Nanobody design against a Rap1a/Tai family immunity protein

The target is a Rap1a/Tai family immunity protein from Microvirga arabica, or possibly one domain of it. Its site combines a helical surface, partly hydrophobic and partly charged, with loops that expose acidic side chains and backbone groups.

Target sequence: MISKISKISVYVLLMLGASSSINVTLAYFTQGEHLHKTCTTDPFSALRYVLGVVDAHEWDYIANDMPNSKICIPDEANGAQIRDTVCKYISDNPHVRHLPAVRLTFNSLESAFPCGGNTNRDLP

Starting nanobody sequence: QVQLVESGGGLVQTGDSLRLSCAASGRSVSSLSMGWFRQAPGKERELVAAIFRLGDPPYYADFAKGRFTISRDNAKNMLYLRMSSLKPEDTAVYYCAATRLLLFPVGPDYFNYWGQGTQVTVSS

Here is the predicted structure of the unmutated complex.
Amino acid sequence: MISKISKISVYVLLMLGASSSINVTLAYFTQGEHLHKTCTTDPFSALRYVLGVVDAHEWDYIANDMPNSKICIPDEANGAQIRDTVCKYISDNPHVRHLPAVRLTFNSLESAFPCGGNTNRDLP
Amino acid sequence: QVQLVESGGGLVQTGDSLRLSCAASGRSVSSLSMGWFRQAPGKERELVAAIFRLGDPPYYADFAKGRFTISRDNAKNMLYLRMSSLKPEDTAVYYCAATRLLLFPVGPDYFNYWGQGTQVTVSS
């Protein structure tokens, strides 16, 4: 009885510990939770990630001298504004932080800086 | 459709100063990352200096540090390269270049708008 209980407790503890460690280590920048932390602890790295997502998504349009397709950043916008748009979205929406960071980055920027007629973009 | 036109090249003597100008049209220079490249005969095109849209400090190649200064004038839509203490090895065609990419481009493959170049010749 005692050895059976001890084996079960060790098995459960090992499974929980191994699963937790693997997920945390391997999920670097893959989840919204990791970008959320980086937004506060290393804002410059958060900025570089966010800009890389935009460039990668719009590359074919940029390379072919076409207007951007989904994310149209205003000429006067700066890096802090772009980063803070993404970081605030993730901060305000804890229920989505398990989703991929790239999805949250793209969706928040497409919403804030859409191409084609968003009235918030056109405000004086 | 960005157009770039360089001016200010010419024949100068070792130790002289020279200012290159690049007139941009089609987009505000504030919406672009811009750079000066040079190409000497028989060599590949190399970055001299770059100014980034999103507020990073200018980049300088090692040979340019302390001698060359990149700047832009948003009101005139101009990019400049002030070159001082010129040497014969600075002899090259100098190109103005621009890109819409956000993430800190430093190689020629990242730039999709190019001027036709201006010759700088530094005599002994």
């Amino acid at each position: 009885m005692i050895s059976k209980i001890s084996k079960i407790s060790v098995y459960v503890l090992l499974m929980l510990g191994a699963s937790s460690s693997i997920n945390v280590t391997l999920a670097y920048f893959t989840q919204g939770e990791h970008l959320h932390k980086t937004c506060t602890t290393d804002p410059f790295s958060a900025l570089r990630y966010v800009l890389g997502v935009v460039d990668a998504h719009e590359w074919d349009y940029i390379a072919n001298d076409m207007p951007n397709s989904k994310i149209c950043i205003p000429d006067e916008a700066n890096g802090a504004q772009i980063r803070d748009t993404v970081c605030k979205y993730i901060s305000d929406n804890p229920h989505v932080r398990h989703l991929p960071a790239v999805r949250l980055t793209f969706n928040s920027l497409e919403s804030a800086f859409p191409c084609g007629g968003n009235t918030n973009r056109d405000l004086p | 459709q960005v157009q770039l036109v360089e001016s200010g090249g010419g024949l100068v003597q070792t130790g002289d100063s020279l200012r290159l100008s690049c007139a941009a049209s089609g987009r505000s220079v504030s919406s672009l990352s811009m750079g000066w490249f040079r190409q000497a005969p028989g060599k590949e095109r190399e970055l001299v200096a770059a100014i980034f849209r999103l507020g990073d400090p200018p980049y300088y190649a090692d040979f340019a540090k302390g001698r060359f200064t990149i700047s832009r004038d948003n009101a005139k839509n101009m990019l400049y390269l002030r070159m001082s203490s010129l040497k014969p090895e600075d002899t090259a065609v100098y190109y103005c270049a621009a890109t819409r990419l956000l993430l800190f481009p430093v190689g020629p493959d990242y730039f999709n708008y190019w001027g036709q170049g201006t010759q700088v010749t530094v005599s002994s």

In the starting design, the binder's CDR3 lays Leu101, Leu102, Leu103 and Phe104 along the helical surface from target Phe44 to Ile62, and its backbone hydrogen-bonds to target Asp55. Binder Arg100 and Tyr113 reach the target loop spanning Asp65 to Asn68. From CDR2, Arg53 and Leu54 meet the region around target Pro74 and Gly79. All structures here are predicted and all outcomes are computed from their interfaces, so none is a measurement.

1. Leu101→Met with Asn112→Gly, both in CDR3, gives much lower predicted affinity than the starting design. Leu101 rests against target Asp55, Trp59 and Ile62, while Asn112 hydrogen-bonds to the backbone of Ile62. The mutant cannot be placed reliably on the target, so its contacts are unknown. Both replacements add flexibility around the same patch, and either could be responsible.

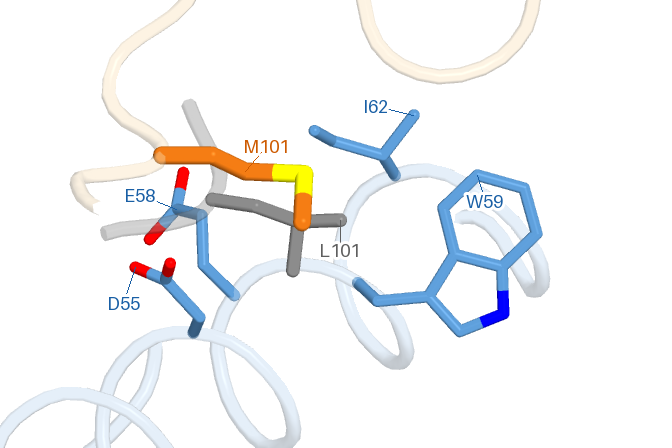
Leu101→Met is shown with the old side chain in gray, the new one in orange, and target Asp55, Glu58, Trp59 and Ile62 in blue. The close-ups each come from a single predicted structure, whose polar contacts are dashed; a bond that most other predictions lack is treated as absent in the text.

2. Arg53→Val in CDR2 makes the modelled interaction far weaker. The arginine hydrogen-bonds to the backbone of target Pro74, and with valine there is no dependable model of the complex. Because this replacement is made alone, the loss belongs to position 53. A short hydrocarbon side chain probably fails here because it has no donor to offer the target loop.

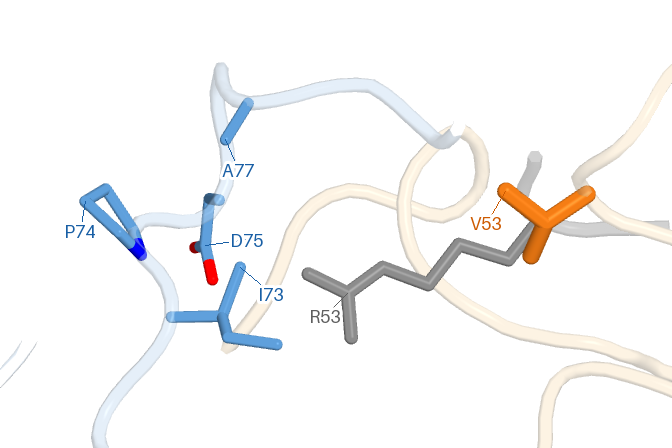
Arg53→Val is shown beside target Ile73, Pro74, Asp75 and Ala77.

3. Arg53→Tyr together with Tyr113→Met is predicted to impair binding severely. The pair disturbs both the CDR2 bond to target Pro74 and the CDR3 contact in which Tyr113 lies against target Asp65 and hydrogen-bonds to it. How the mutant sits is uncertain. Tyrosine at 53 lacks arginine's charge and flexibility, and methionine at 113 lacks the hydroxyl, so both may contribute.

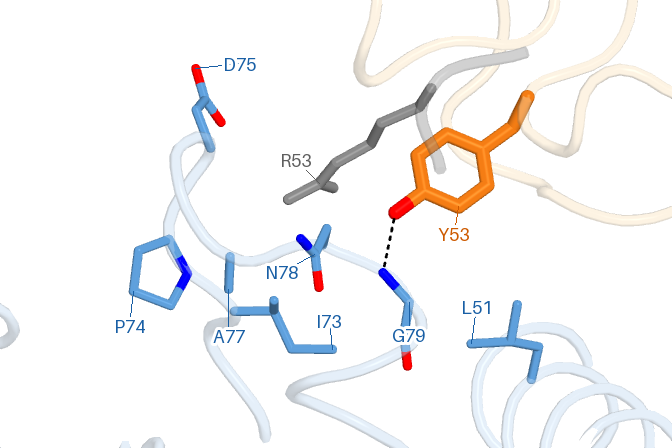
Arg53→Tyr is shown near target Leu51, Ile73, Pro74, Asp75 and Ala77.

4. With Gly55→Ile in CDR2, predicted affinity is higher. The glycine makes no consistent contact, whereas isoleucine reaches target Phe44 and Leu51. The binder shifts, giving up the contacts of its Ser31 with target Asp75 and its Leu54 with target Ile82, as well as the bond from Asn112 to target Ile62. Covering the hydrophobic patch appears to outweigh those losses, and this mutant becomes the current lead.

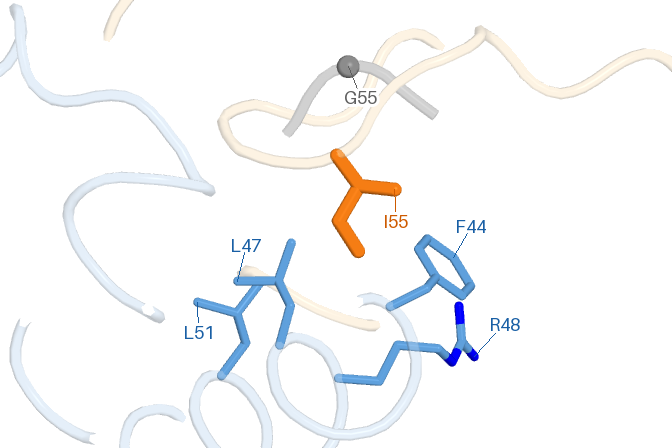
Gly55→Ile is shown with target Phe44, Leu47, Arg48 and Leu51.

5. The CDR3 mutant carrying Arg100→Thr and Leu102→Tyr is far inferior to the current lead by the score. Arg100 lies against target Ile62, forms a salt bridge with Asp65, and hydrogen-bonds to Asn68 and the Met66 backbone; threonine only grazes target Glu58. Tyr102 retains target Leu51 and the backbone bond to Asp55, but trades packing against Val54 and Asp55 for Ile82. As the binder moves, its Tyr110 meets target Trp59, while Arg53 loses its bonds to the target backbone. The damage thus seems to spread into CDR2.

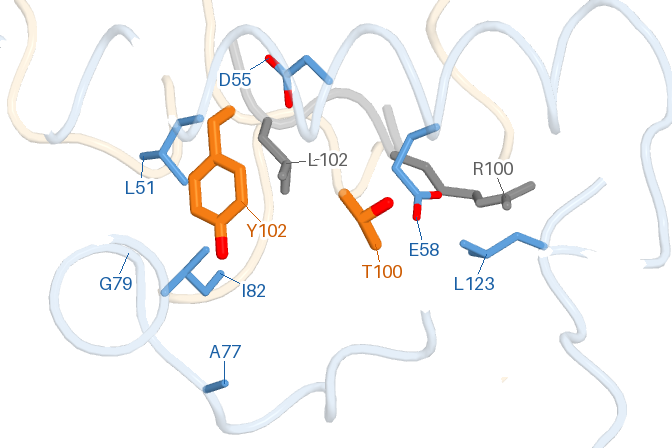
Leu102→Tyr and Arg100→Thr are shown among target Leu51, Asp55, Glu58 and Ile82.

6. Combining Arg53→Tyr with Asp56→Glu in CDR2 lowers predicted affinity sharply. In the current lead, Arg53 rests on target Ile73 and hydrogen-bonds to the backbones of Ile73 and Pro74, while Asp56 only brushes target Phe44. The mutant has no trustworthy placement. Losing the arginine is the likelier cause, given how much more contact it makes, although the pair does not isolate it.

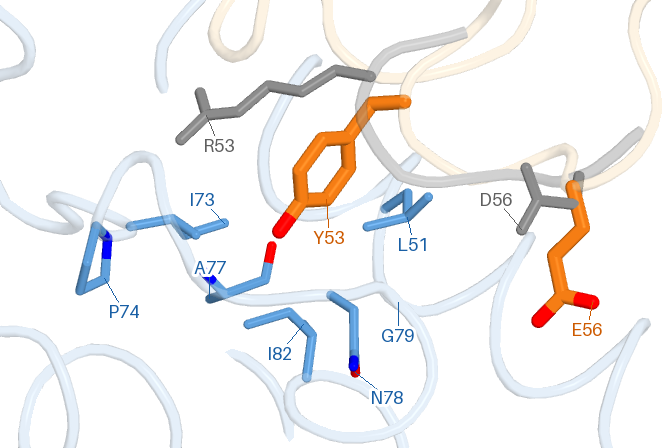
Arg53→Tyr and Asp56→Glu are laid onto the earlier design's pose, near target Leu51, Ile73, Pro74 and Ala77.

7. Ile55→Phe in CDR2 with Tyr110→Glu in CDR3 leaves predicted affinity about the same. Phenylalanine keeps target Phe44 and Leu51 and adds Leu47, while neither residue at 110 holds a steady contact. The binder shifts, gaining among other contacts a salt bridge from its Arg27 to target Asp75, and Arg53 exchanges its backbone partner Ile73 for Ala77. The patch seems to accept a ring without net benefit, so the current lead keeps Ile55 and Tyr110.

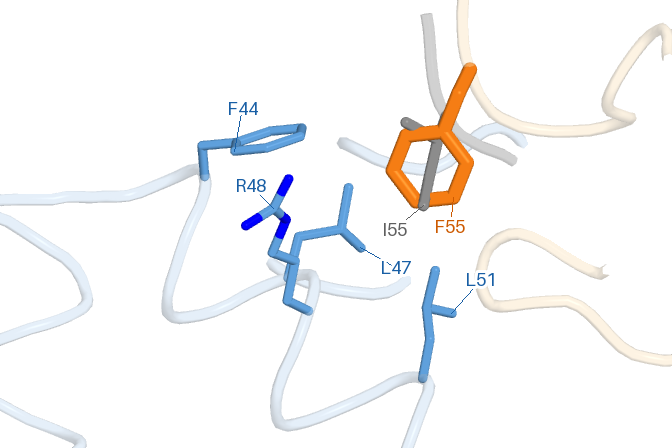
Ile55→Phe is shown against target Phe44, Leu47, Arg48 and Leu51.

8. Arg53→Lys paired with Leu102→Phe weakens the modelled interaction greatly. The original residues hold the target's Ile73 and Pro74 backbone and its Leu51, Val54 and Asp55 surface, respectively, and no convincing complex emerges without them. Lysine keeps the charge but lacks arginine's broad array of donors, and phenylalanine may be too bulky for the leucine's place. Either explanation fits.

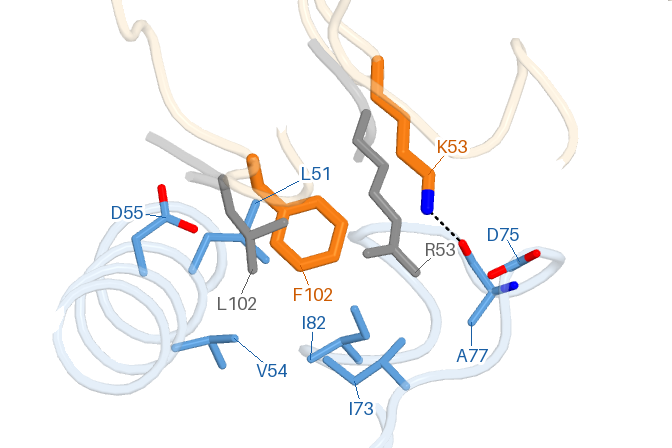
Leu102→Phe and Arg53→Lys are shown with target Leu51, Val54, Asp55, Ile73 and Asp75.

9. Arg100→Leu and Pro105→Lys, both in CDR3, are predicted to impair binding heavily. Leucine cannot supply the arginine's polar links to target Asp65, Met66 and Asn68, which is a plausible cause, though the mutant's position on the target is unresolved. Pro105 has no regular target contact, but its rigid ring may help shape CDR3.

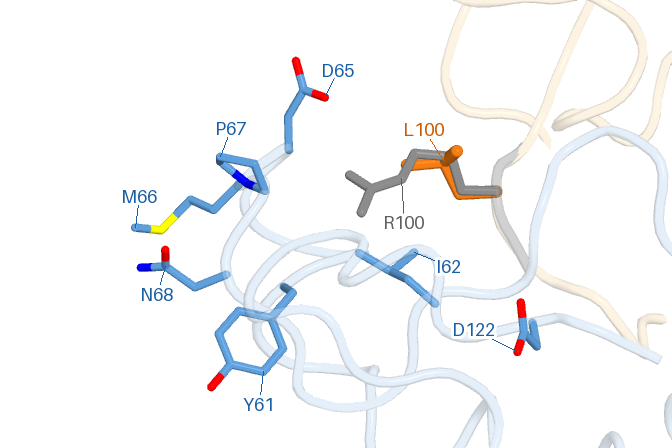
Arg100→Leu is shown beside target Ile62, Asp65, Met66, Asn68 and Asp122.

10. Leu54→Asp alone, in CDR2, brings much lower predicted affinity. The leucine nestles against target Leu51, Asn78 and Gly79, whereas the aspartate mutant finds no well-defined fit. Burying a carboxylate there would cost its contact with water, and those neighbours offer no positive charge in return. That probably explains the preference for a hydrophobic side chain.

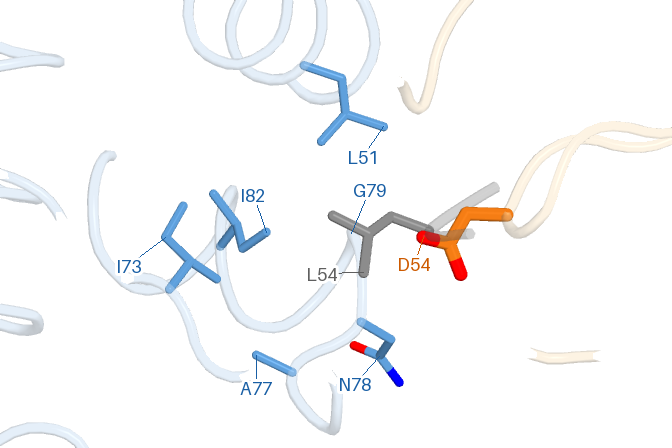
Leu54→Asp is shown among target Leu51, Ile73, Asn78, Gly79 and Ile82.

11. Ser30→Lys in CDR1 with Asn112→Gln in CDR3 makes the modelled interaction stronger. Ser30 hardly reaches target Asp75, but lysine lies along Asp75 and Glu76 and forms a salt bridge with the latter. Asn112 only skims target Ile62 and Ala63, and the longer glutamine restores a hydrogen bond to the Ile62 backbone. Extra reach may help at either position, and both replacements pass into the current lead.

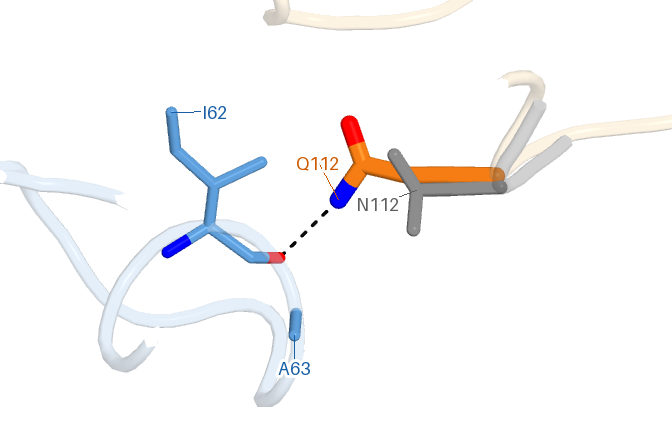
Asn112→Gln is shown next to target Ile62 and Ala63.

12. Arg100→Gln with Leu101→His in CDR3 is far inferior by the score. In the current lead, Arg100 bonds to target Met66 and Asn68, and Leu101 sits against target Asp55 and Trp59. The mutant's model is too uncertain to assign contacts. Glutamine is shorter than arginine and uncharged, while histidine brings a polar ring toward the tryptophan, so both adjacent anchors may suffer.

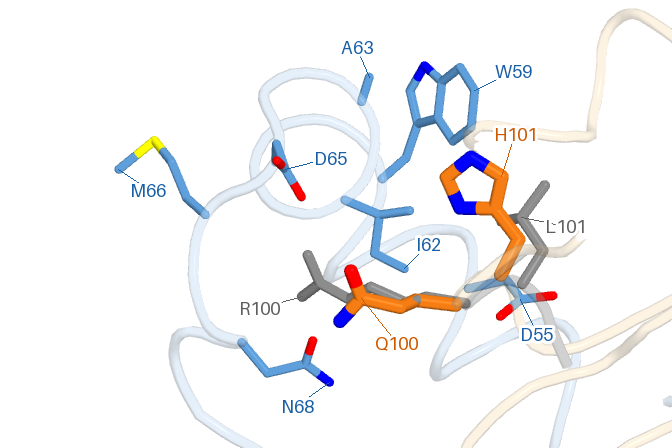
Arg100→Gln and Leu101→His are laid onto the earlier design's pose, near target Asp55, Trp59, Ile62, Met66 and Asn68.

13. Predicted affinity is much lower with Arg53→Val and Gln112→Tyr. Both original side chains hydrogen-bond to target backbone, Arg53 at Ile73 and Pro74, and Gln112 at Ile62. No reliable arrangement is found for the mutant. Valine at 53 is already damaging alone in mutant 2, so this result says little about tyrosine at 112.

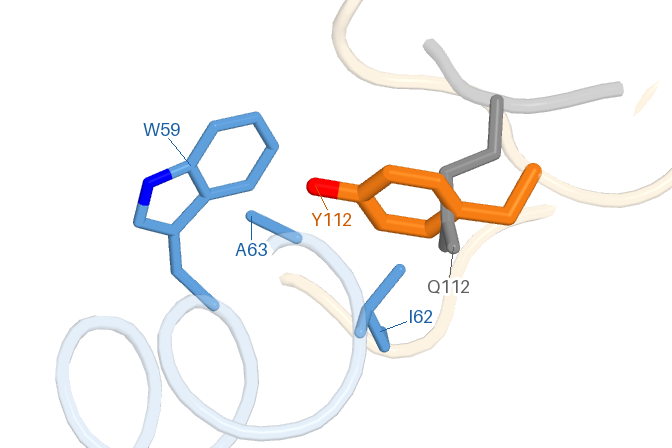
Gln112→Tyr is shown with target Trp59, Ile62 and Ala63.

14. Ile55→Leu in CDR2 leaves the modelled interaction essentially unchanged in strength. Leucine keeps target Leu51 and touches Leu47 in place of Phe44, and the binder's neighbouring Leu54 picks up target Ile73. Together with mutant 7, this suggests that hydrophobic coverage matters more here than exact shape. The current lead retains isoleucine.

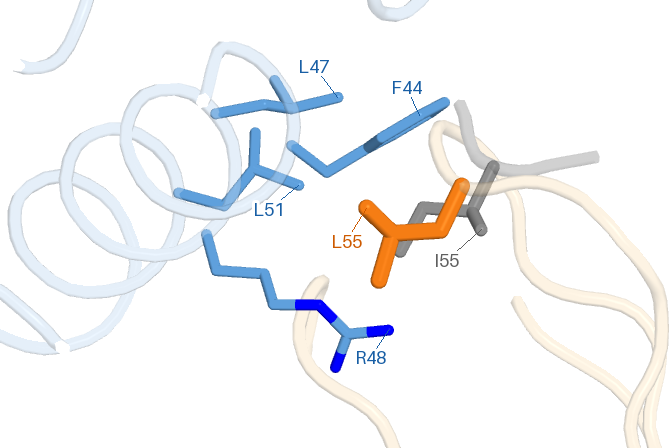
Ile55→Leu is shown against target Phe44, Leu47, Arg48 and Leu51.

15. Arg100→Lys with Tyr113→Phe in CDR3 is predicted to impair binding greatly. Lysine makes only glancing contact with target Asn68, losing the arginine's hydrogen bonds and its packing against Ile62. Phenylalanine, lacking the hydroxyl, no longer holds target Asp65. Binder Gln112 also loses its bond to Ile62, and a new salt bridge from binder Arg27 to target Asp122 does not compensate. Preserving charge and aromatic character is apparently insufficient when the hydrogen-bonding groups change.

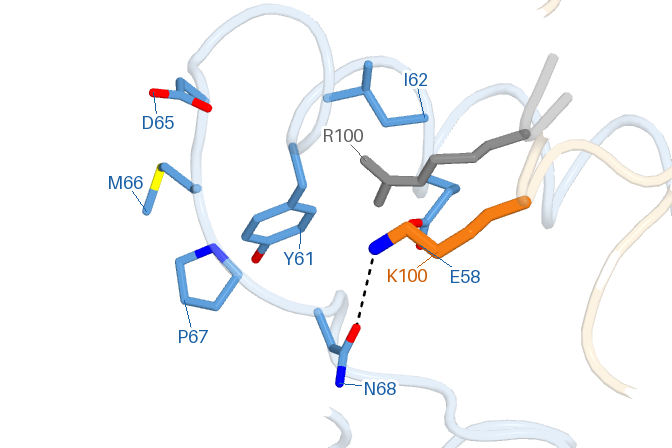
Arg100→Lys is shown near target Ile62, Asp65, Met66 and Asn68.

16. The modelled interaction gets far weaker with Arg53→Gln and Asp56→Tyr in CDR2. Glutamine makes no lasting contact where arginine holds target Ile73 and Pro74. Position 56 stays marginal, brushing target Arg48 instead of Phe44. The contacts point mainly to position 53, where glutamine could donate hydrogen bonds but seems too short to deliver them.

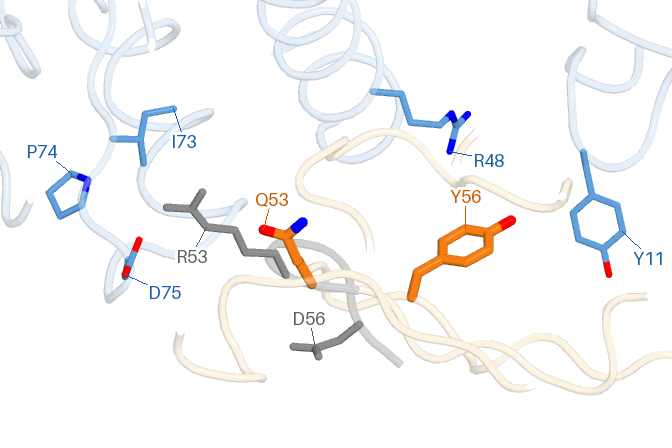
Arg53→Gln and Asp56→Tyr are shown with target Arg48, Ile73, Pro74 and Asp75.

17. Ser31→Tyr in CDR1 with Leu102→Met in CDR3 gives much lower predicted affinity. Tyrosine lies against target Asp75 and Glu76, where serine scarcely meets Asp75. Methionine keeps target Leu51 and the backbone bond to Asp55 but loses the packing against Val54 and Asp55. The binder shifts, forming salt bridges from Arg27 to target Asp75 and from Arg100 to target Glu58, while its Lys30, Arg53 and Leu54 each give up contact. A poorer central fit may outweigh the gains, though neither replacement is isolated.

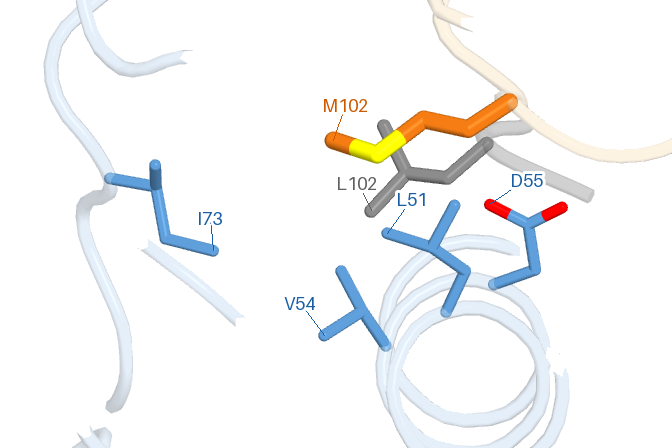
Leu102→Met is shown beside target Leu51, Val54, Asp55 and Ile73.

18. Leu32→Tyr in CDR1 with Leu103→Asn in CDR3 is predicted to improve binding. Like leucine, Asn103 rests on target Arg48 and bonds through its backbone to Asp55. It also hydrogen-bonds to both the side chain and backbone of Arg48, and fits against Leu51 and Gly52. Elsewhere, binder Gln1 bonds to target Asp65, and binder Ser31 and Arg53 engage target Asp75, although the Gln112 bond and the packing of Leu102 against Asp55 lapse. Position 32 has no steady contact before or after, so asparagine is the likelier contributor, but an indirect effect of tyrosine remains possible. Both replacements are kept.

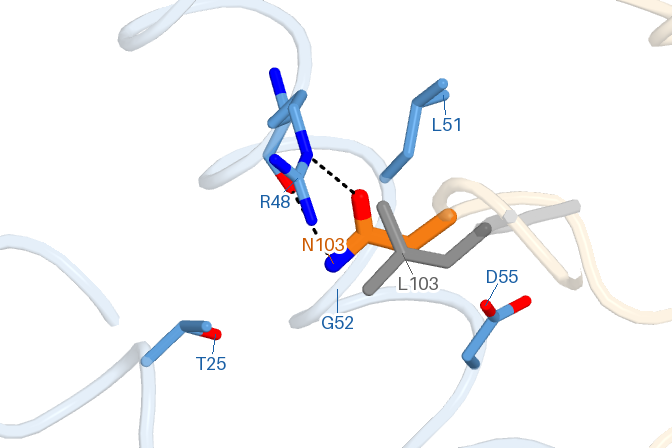
Leu103→Asn is shown with target Arg48, Leu51, Gly52 and Asp55.

Mutant 18 is the best design overall, with far higher predicted affinity than the start and a confidently modelled interface. It carries Ser30→Lys, Leu32→Tyr, Gly55→Ile, Leu103→Asn and Asn112→Gln.

Final nanobody sequence: QVQLVESGGGLVQTGDSLRLSCAASGRSVKSYSMGWFRQAPGKERELVAAIFRLIDPPYYADFAKGRFTISRDNAKNMLYLRMSSLKPEDTAVYYCAATRLLNFPVGPDYFQYWGQGTQVTVSS

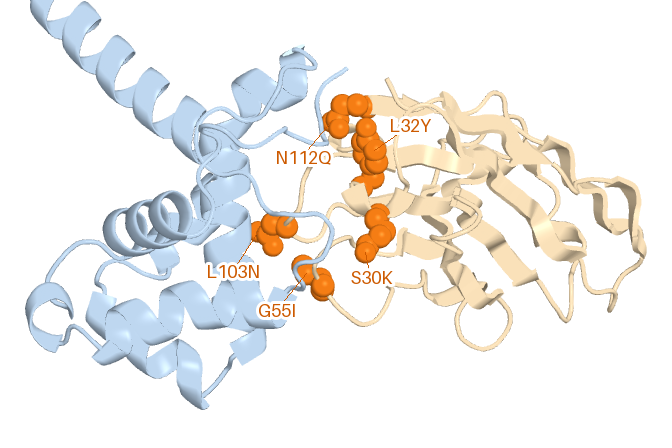
The whole final complex is shown with the target in pale blue, the binder in pale orange, and side chains that differ from the start as orange spheres.

The predictions favor a binder with a largely hydrophobic centre flanked by arginines. In the final design, binder Arg53 holds the target's Ile73 backbone and Asp75, while Arg100 holds its Met66 backbone, Asn68 and Asp122. Every mutant replacing either arginine fares much worse, even with lysine, although Arg100 is never changed alone.

Between them, the models favor leucine at binder positions 54, 101 and 102, covering target Leu51, Val54 and Trp59, with the CDR3 backbone bonded to target Asp55. Binder position 55 suits a sizeable hydrophobic residue, with isoleucine, leucine and phenylalanine appearing comparable. On the evidence of paired replacements, polar side chains are favored where they find partners: Asn103 at target Arg48, Tyr113 at target Asp65, and Lys30 beside the acidic loop at target Asp75. The predictions argue against shortening either arginine or putting a negative charge at binder position 54 and, less directly, against reshaping the leucines at 101 and 102 or removing the Tyr113 hydroxyl.